Scientist: The target is a bacterial DUF2442 domain-containing protein: MYWDVVEARVVDHLEFMVTFADGLTGRVRMLPSHLRGVFEKLQEPAVFSQLSVVDGFVSWPGELDLAPDAMYDEIKQNGVWVLS

The starting binder is an antibody Fv: VH: EVQLVQSGAEVKKPGESLKISCKGSGYTFTDHQIGWVRQMPGKGLEWMGMIIPVVDDPYYSEKFKVQVTISADKSISTAYLQWSSLKASDTAMYYCARRYEGGLSGFAYWGQGTLVTVSS VL: DIVMTQTPLSLSVTPGQPASISCRSSQSLLVSNGNNDLHWYLQKPGQSPQLLIYEASNRLSGVPDRFSGSGSGTDFTLKISRVEAEDVGVYYCMQYLQITLTFGQGTKVEIK

Here is the predicted structure of the unmutated complex.
């Protein structure tokens, strides 16, 4: 799909850049208020830095995934997505 | 207190190598981006690139991508900017900077600058 | 890259008079949480740049209240209600919306 993630790179703590299959790029910032429950561990930089791309998804160990379609729509519109 | 302390001024000749440093203190060094900014004499500010020490994967502006190397040594909380072969056009003030707390903020913490003079 | 255009590039101001600096971006700096990724710096002669205003309108702690920032999207303004001698220097706007950070060209503010 055109919204599949093909690359992700950490650019600051709780921030990463993504590139989609159609060449769109943008930044995602995760606010601590978003990191609840099983996602709480992402507040640790060593855990957050294990960011990877799996089957078109942004993923962290423990099957912590972000849906690429919502990410794509926000980045296409605004260049950045802030998750709060 | 967040502080960024840079290495001292350098006077070099074209073709020489150089590595300048930026030591961070008052925060967890590995957790935060360090950016590098060039200011040529009498000119404005130019972003060169950045590194997050925990990832150890620098990112460069296209202008500087092949001209410099950005690195960090986590064990001594120090970031580096490095040239393999200096040119006279590299004469400039070089700053390191860290972003303000809370995400989408600008660079609030600046080093004092390192003046690099390259003259034949 | 996002192009940042400042006007004017130079100001000469009588002490006590207001000053206004414009910054225009080539694309919107508005992010999904309602903030703008636009920041203002002052570089006094011989010093490192110092952050004045972050996210378009928020004064950094310790910055005098005569400095104010406004605007959204592509058009932003820094105002100094009464210019003092210590306000001399070059003012820069800056954006970090995407991974590539860019500065405006700078606006030199001089007294008289």
């Amino acid at each position: 799909m055109y919204w599949d993630v093909v690359e992700a790179r950490v650019v600051d703590h709780l921030e990463f850049m993504v590139t989609f299959a159609d060449g769109l790029t943008g930044r995602v910032r995760m606010l601590p208020s978003h990191l609840r429950g099983v996602f709480e561990k992402l507040q640790e930089p060593a855990v957050f830095s294990q960011l990877s791309v799996v089957d078109g998804f942004v993923s962290w160990p423990g099957e912590l995934d972000l849906a690429p379609d919502a990410m794509y729509d926000e980045i296409k519109q605004n260049g950045v997505w802030v998750l709060s | 207190e967040v502080q960024l302390v840079q290495s001292g001024a350098e006077v070099k000749k074209p073709g020489e190598s150089l590595k300048i440093s930026c030591k961070g203190s008052g925060y967890t060094f590995t957790d935060h981006q360090i950016g590098w900014v060039r200011q040529m004499p009498g000119k404005g500010l130019e972003w060169m690139g950045m590194i997050i020490p925990v990832v150890d994967d620098p990112y460069y502006s296209e202008k500087f991508k092949v001209q410099v190397t950005i690195s960090a040594d986590k064990s001594i909380s120090t970031a580096y900017l490095q040239w393999s072969s200096l040119k006279a056009s590299d004469t400039a003030m070089y700053y390191c900077a860290r972003r303000y707390e809370g995400g989408l903020s600008g660079f609030a913490y600046w080093g004092q600058g390192t003046l690099v003079t390259v003259s034949s | 890259d996002i192009v940042m255009t400042q006007t004017p590039l130079s100001l000469s101001v009588t002490p006590g008079q207001p000053a206004s600096i414009s910054c225009r971006s080539s694309q919107s700096l508005l992010v999904s949480n309602g903030n703008n990724d636009l920041h203002w710096y002052l570089q006094k002669p011989g010093q490192s740049p110092q952050l004045l205003i972050y996210e378009a309108s928020n004064r950094l702690s310790g910055v005098p209240d005569r400095f104010s920032g406004s605007g959204s999207g592509t058009d932003f303004t820094l105002k100094i209600s009464r210019v003092e001698a210590e306000d001399v220097g070059v003012y820069y706007c800056m954006q970090y919306l995407q991974i590539t950070l860019t500065f405006g060209q700078g606006t030199k503010v001089e007294i008289k």

Where do they meet?

Colleague: Around the target strands carrying R9 to D12, E15, M17, R27, R29, V80 and V82, a mix of charged and nonpolar side chains. Binder residues take H: or L: for heavy or light, numbered sequentially along each chain; target residues have no prefix. Every structure and verdict on binding here is predicted, not measured.

Scientist: With the start as the reference, how does H:D57K/H:L104T do?

Colleague: It ranks worse. H:D57 forms a salt bridge with R9, and H:L104 rests against R29. Lysine may repel R9 and threonine offers less nonpolar surface, but the design cannot be placed reliably, so its new contacts are unknown.

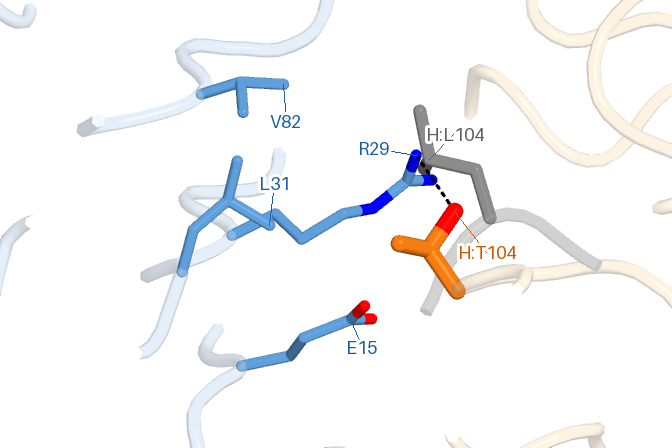
H:L104T near E15, R29 and V82, with the old side chain gray, the new one orange and target residues blue. Only one of the repeated predictions is pictured each time, with dashes for its possible hydrogen bonds; some don't hold up in repeat predictions, and the text doesn't count them.

Scientist: And L:Y96D?

Colleague: That comes out behind in the prediction. L:Y96 lies against R27 and hydrogen-bonds to it through its own backbone. The new pose is uncertain, but an opposite charge apparently cannot replace the ring.

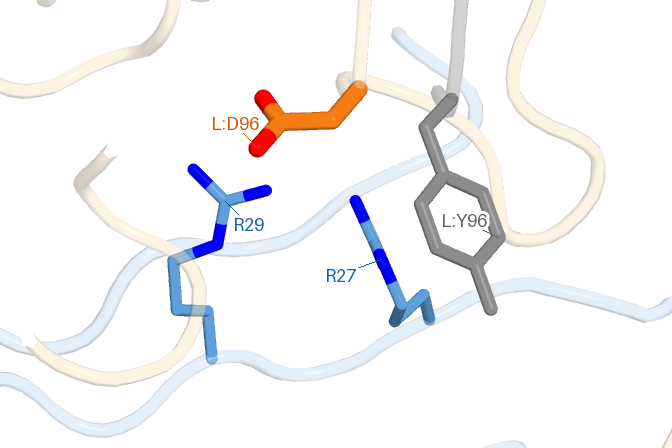
L:Y96D beside target R27 and R29.

Scientist: What about H:D57Y/L:Y96E?

Colleague: Also behind, with no dependable pose. It removes both the acid facing R9 and the ring against R27, and either loss could be responsible.

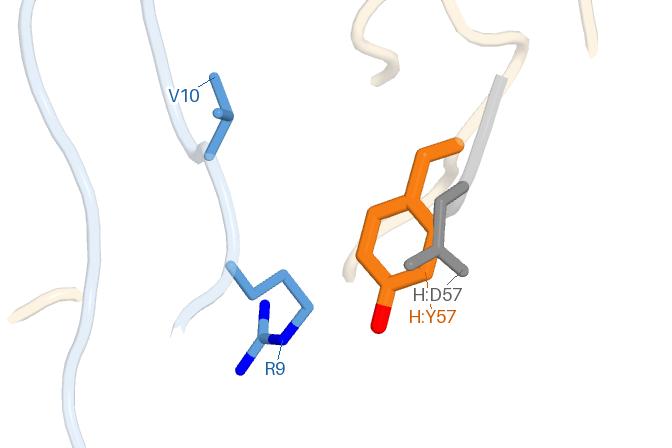
H:D57Y beside target R9 and V10.

Scientist: H:D57K/H:G103E?

Colleague: This design ranks worse. The backbone of H:G103 hydrogen-bonds to R29. Glutamate might seem to suit that arginine, but its placement is unresolved, and it arrives with a charge reversal opposite R9.

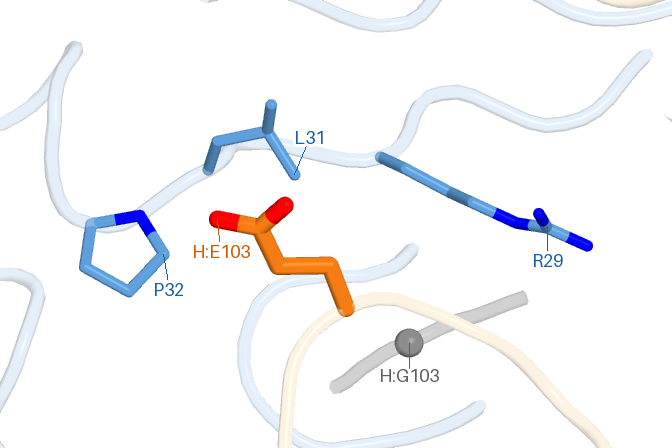
H:G103E near target R29, L31 and P32.

Scientist: How does L:L30D/L:D37N/L:I99L fare?

Colleague: It falls behind. L:L30 only grazes N78, as L:D37 does R27, while L:I99 sits on V11 and M17. Without a trustworthy new structure, I cannot separate the charge changes from the altered branching.

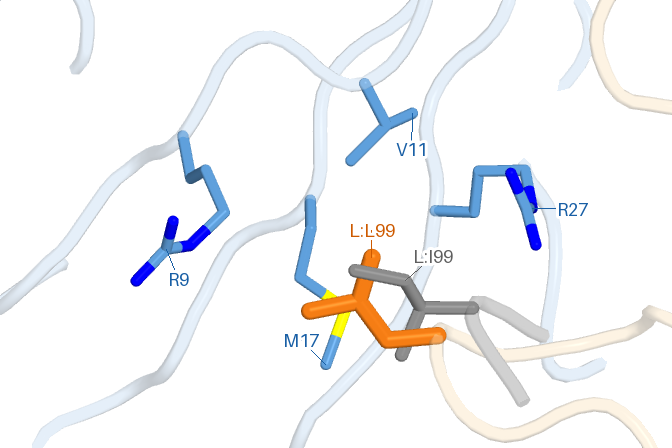
L:I99L near target V11, M17 and R27.

Scientist: And H:G103Y alone?

Colleague: Worse than the reference. Glycine's small size and flexibility may let its backbone reach R29, which a ring could obstruct. That is inference, since the new arrangement is unclear.

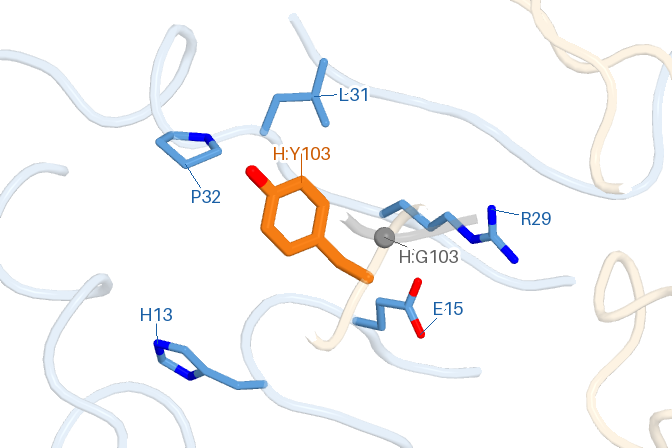
H:G103Y near target H13, R29 and P32.

Scientist: What happens with H:Q33A/H:R99G/H:E101R?

Colleague: The prediction puts it behind and leaves its pose in doubt. H:Q33 hydrogen-bonds to the V11 backbone, H:R99 forms salt bridges with D12 and E15, and H:E101 has no consistent partner. Losing those bridges is a plausible cause, though not isolated here.

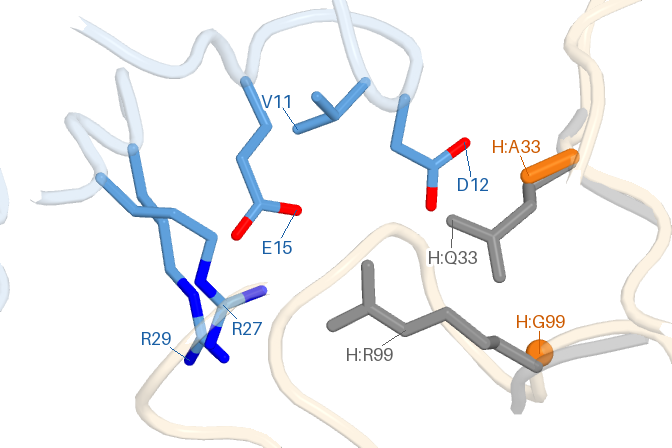
H:Q33A/H:R99G near target V11, D12 and E15.

Scientist: H:D57G/H:G103K/L:S32Y?

Colleague: It ranks worse. R9 loses its acid, lysine replaces the glycine next to positive R29, and a bulky ring replaces a serine that brushes E74, N78 and V82. Any could hurt, and the model is too uncertain to say which.

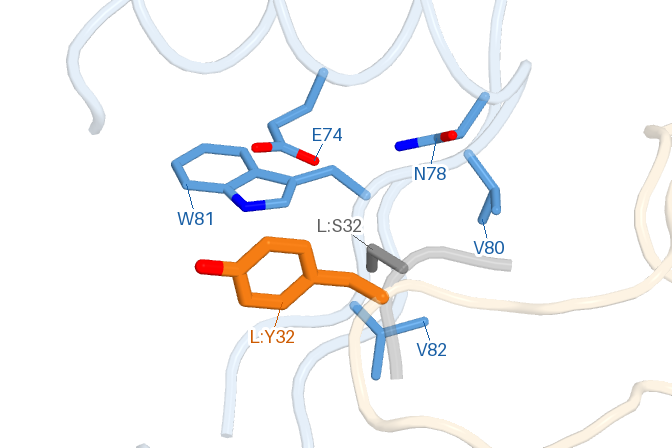
L:S32Y near target E74, N78 and V82.

Scientist: How about H:D57I/H:L104P?

Colleague: Behind as well, without a settled pose. Isoleucine cannot pair with the charge of R9, and proline may distort the loop where leucine meets R29.

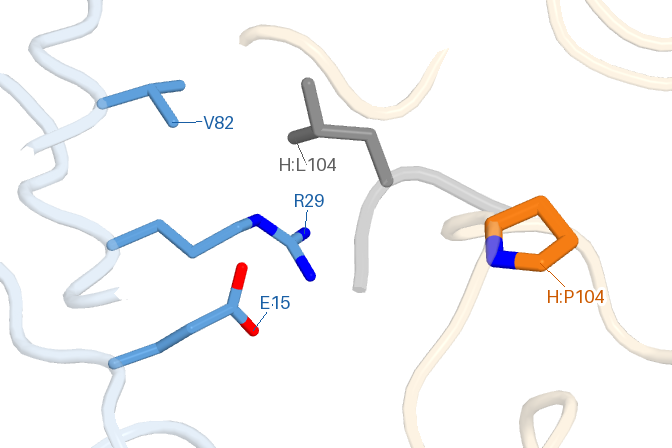
H:L104P laid onto the reference's pose, near target E15, R29 and V82.

Scientist: And H:R99Y?

Colleague: That ranks worse. H:R99 sits near the like charges of R27 and R29, but its bridges to D12 and E15 seem to outweigh any repulsion. Where tyrosine would lie is unclear.

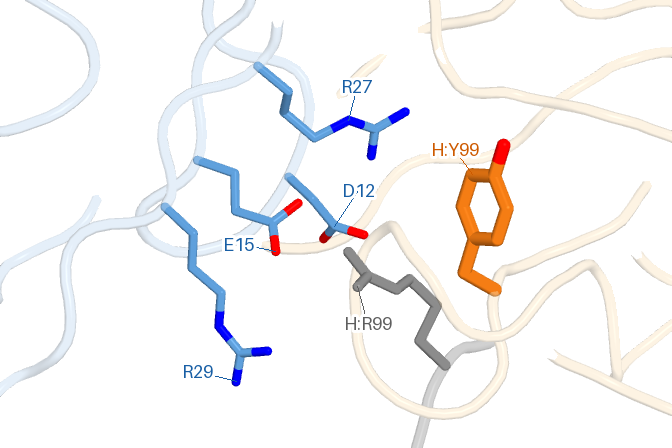
H:R99Y among target D12, E15, R27 and R29.

Scientist: What does H:I52V/H:G102L/L:N33D do?

Colleague: It comes out ahead and becomes the reference. H:V52 keeps isoleucine's contacts with V10 and V11 but not D12. H:L102 leans on H13, where glycine only skimmed R29, and L:D33 stays against V82.

Elsewhere, R29 trades its bond to the H:G103 backbone for a hydrogen bond with H:S105 and a salt bridge with L:D37. H:V54 replaces H:D31 against P45, and H:V55 leaves V10. The added packing and new R29 partners may help, but no single edit can take credit.

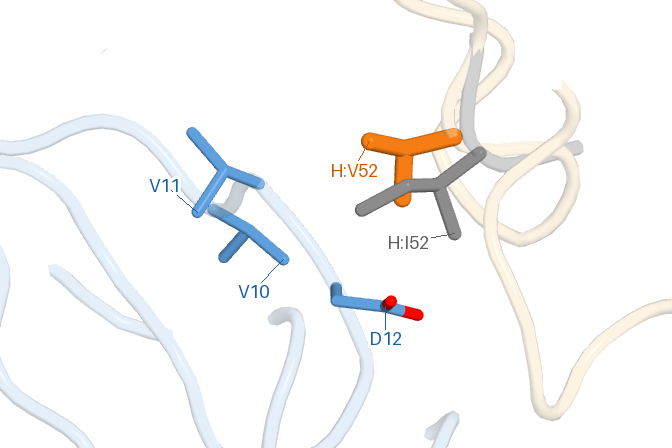
H:I52V beside target V10, V11 and D12.

Scientist: From there, H:Q33A/H:R99G/L:D33N?

Colleague: It ranks worse. H:A33 keeps its D12 contacts but lacks the bond to V11, and L:N33 still meets V82. H:G99 loses the bridges to D12 and E15, and the H:S105 bond to R29 goes too. I suspect the missing arginine most.

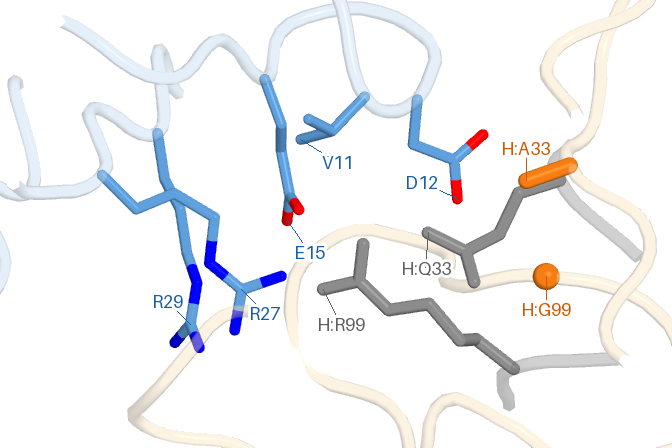
H:Q33A/H:R99G with target V11, D12, E15 and R29.

Scientist: What about L:D37A?

Colleague: It comes out far behind. Alanine cannot make the salt bridge with R29, and no reliable pose emerges. As a lone edit, it suggests this aspartate anchors the interface.

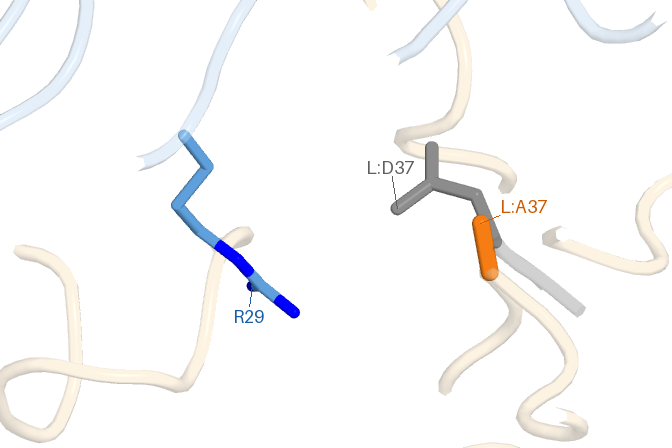
L:D37A beside target R29.

Scientist: And H:R99N?

Colleague: That ranks far worse, with its placement uncertain. Asparagine is polar but short and neutral, so like tyrosine it probably leaves D12 and E15 without the positive partner they had.

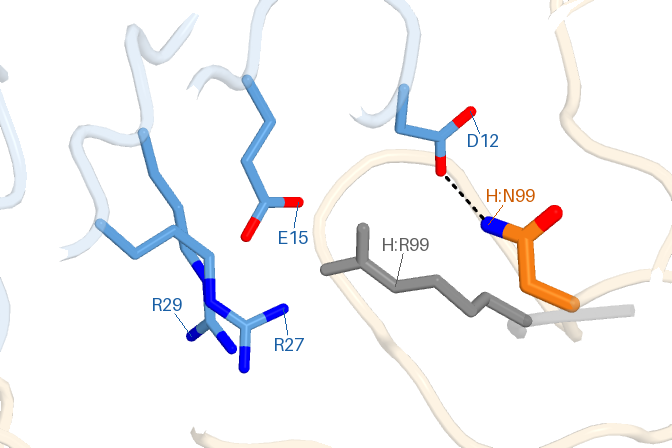
H:R99N among target D12, E15, R27 and R29.

Scientist: How does L:L30Y/L:L97Y compare?

Colleague: It ranks better, and both edits join the reference. L:Y30 only grazes N78, as leucine did. L:Y97 keeps the backbone bond to R27 and the V80 contact, and now lies against N78 and G79, hydrogen-bonding to their backbones. A ring with a hydroxyl suits such exposed main chain, making this the likelier contributor.

L:S32 also gains a backbone-to-backbone bond with V80 and contact with W81. R27 now pairs with L:D37 and is no longer close to H:R99.

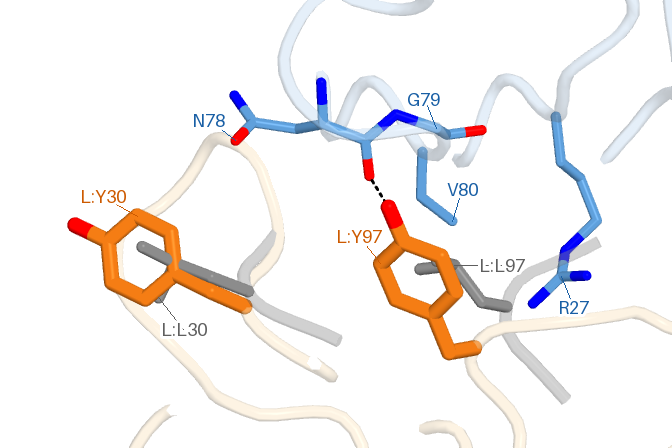
L:L30Y/L:L97Y near target R27, N78, G79 and V80.

Scientist: What about H:Q33A by itself?

Colleague: It comes out ahead, giving a new reference. Alanine gives up the bond to the V11 backbone but keeps its packing and backbone bond with D12. L:Y96 settles against R27, while L:Y97 loses its backbone bond there. These contacts do not clearly explain the gain, but the earlier designs containing this edit may have suffered from their other edits.

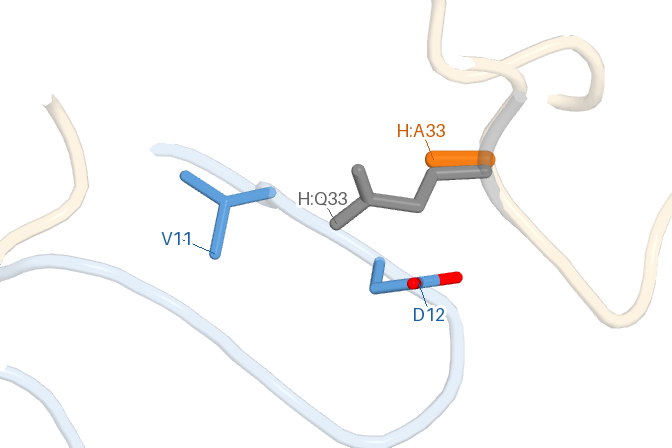
H:Q33A beside target V11 and D12.

Scientist: And H:D57Q/L:V31Y/L:I99Y?

Colleague: Far behind in the prediction. H:Q57 loses the R9 bridge. L:Y31 touches R27, G79 and V80, where valine met V80 and V82. L:Y99 retains V11 and M17, reaches R27 and hydrogen-bonds to E15. The pose shifts, with H:V52 moving from V10 to D12, H:V54 leaving S49 and H:A33 no longer packing against D12. The larger rings may displace the binder, or the lost bridge may release it.

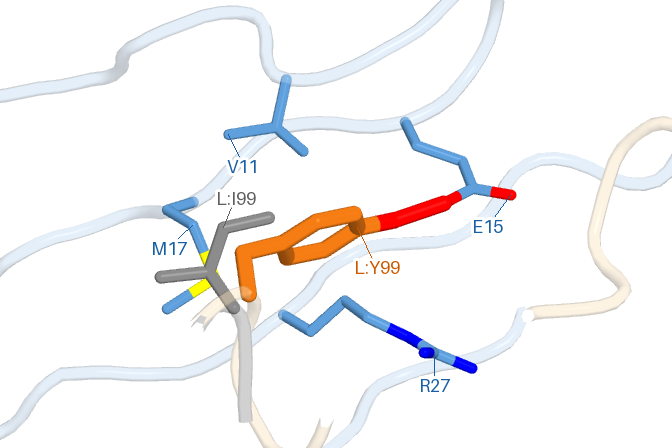
L:I99Y among target V11, E15, M17 and R27.

Scientist: L:D37T/L:Y97L?

Colleague: It ranks far worse and cannot be positioned with confidence. Threonine lacks the charge that pairs with R27 and R29, and leucine lacks a hydroxyl for the N78 and G79 backbones. Both losses may matter.

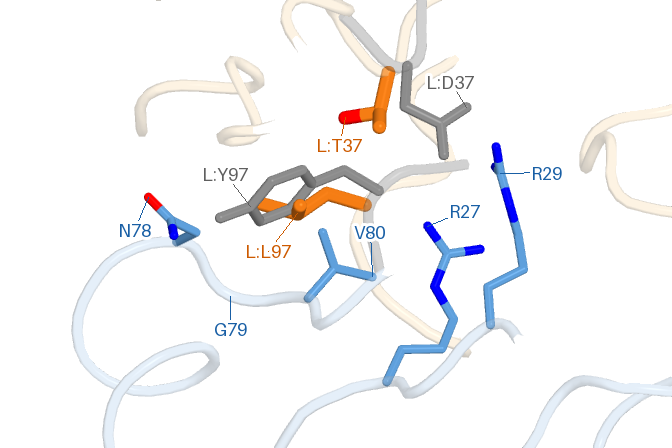
L:D37T/L:Y97L near target R27, R29, N78 and G79.

Scientist: Which design is best overall?

Colleague: The one carrying H:Q33A/H:I52V/H:G102L/L:L30Y/L:N33D/L:L97Y. It ranks far better than the start, with moderate confidence in its predicted interface. Its sequence is: VH: EVQLVQSGAEVKKPGESLKISCKGSGYTFTDHAIGWVRQMPGKGLEWMGMIVPVVDDPYYSEKFKVQVTISADKSISTAYLQWSSLKASDTAMYYCARRYELGLSGFAYWGQGTLVTVSS VL: DIVMTQTPLSLSVTPGQPASISCRSSQSLYVSDGNNDLHWYLQKPGQSPQLLIYEASNRLSGVPDRFSGSGSGTDFTLKISRVEAEDVGVYYCMQYYQITLTFGQGTKVEIK

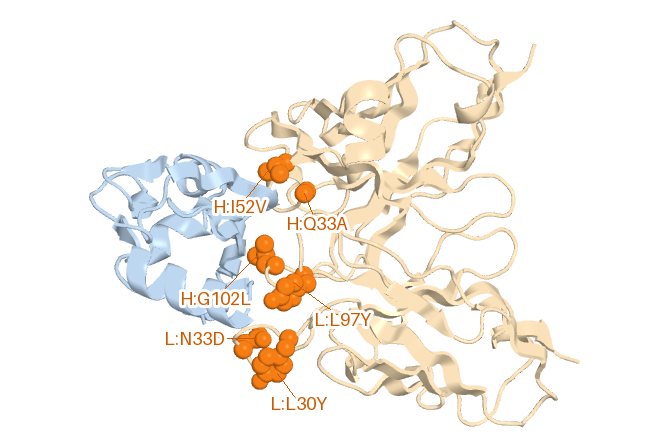
The whole final complex, target pale blue and binder pale orange, with side chains that differ from the start as orange spheres.

Scientist: So what does this target want from a binder?

Colleague: The predictions favor matched charges: arginine at H:99 for D12 and E15, and aspartate at L:37 for R27 and R29. Aspartate at H:57, facing R9, also looks useful, though it is never edited alone.

Around these, they favor tyrosine at L:96 against R27 and small residues at H:33 and H:103. Combined edits point to tyrosine at L:97 along N78 to V80, leucine at H:102 against H13, L14 and P32, and compact nonpolar side chains at H:52 and L:99 over V11. They argue against neutralizing the paired charges, swapping the L:96 ring for an acid, enlarging H:G103 and, more tentatively, putting rings at L:31 and L:99.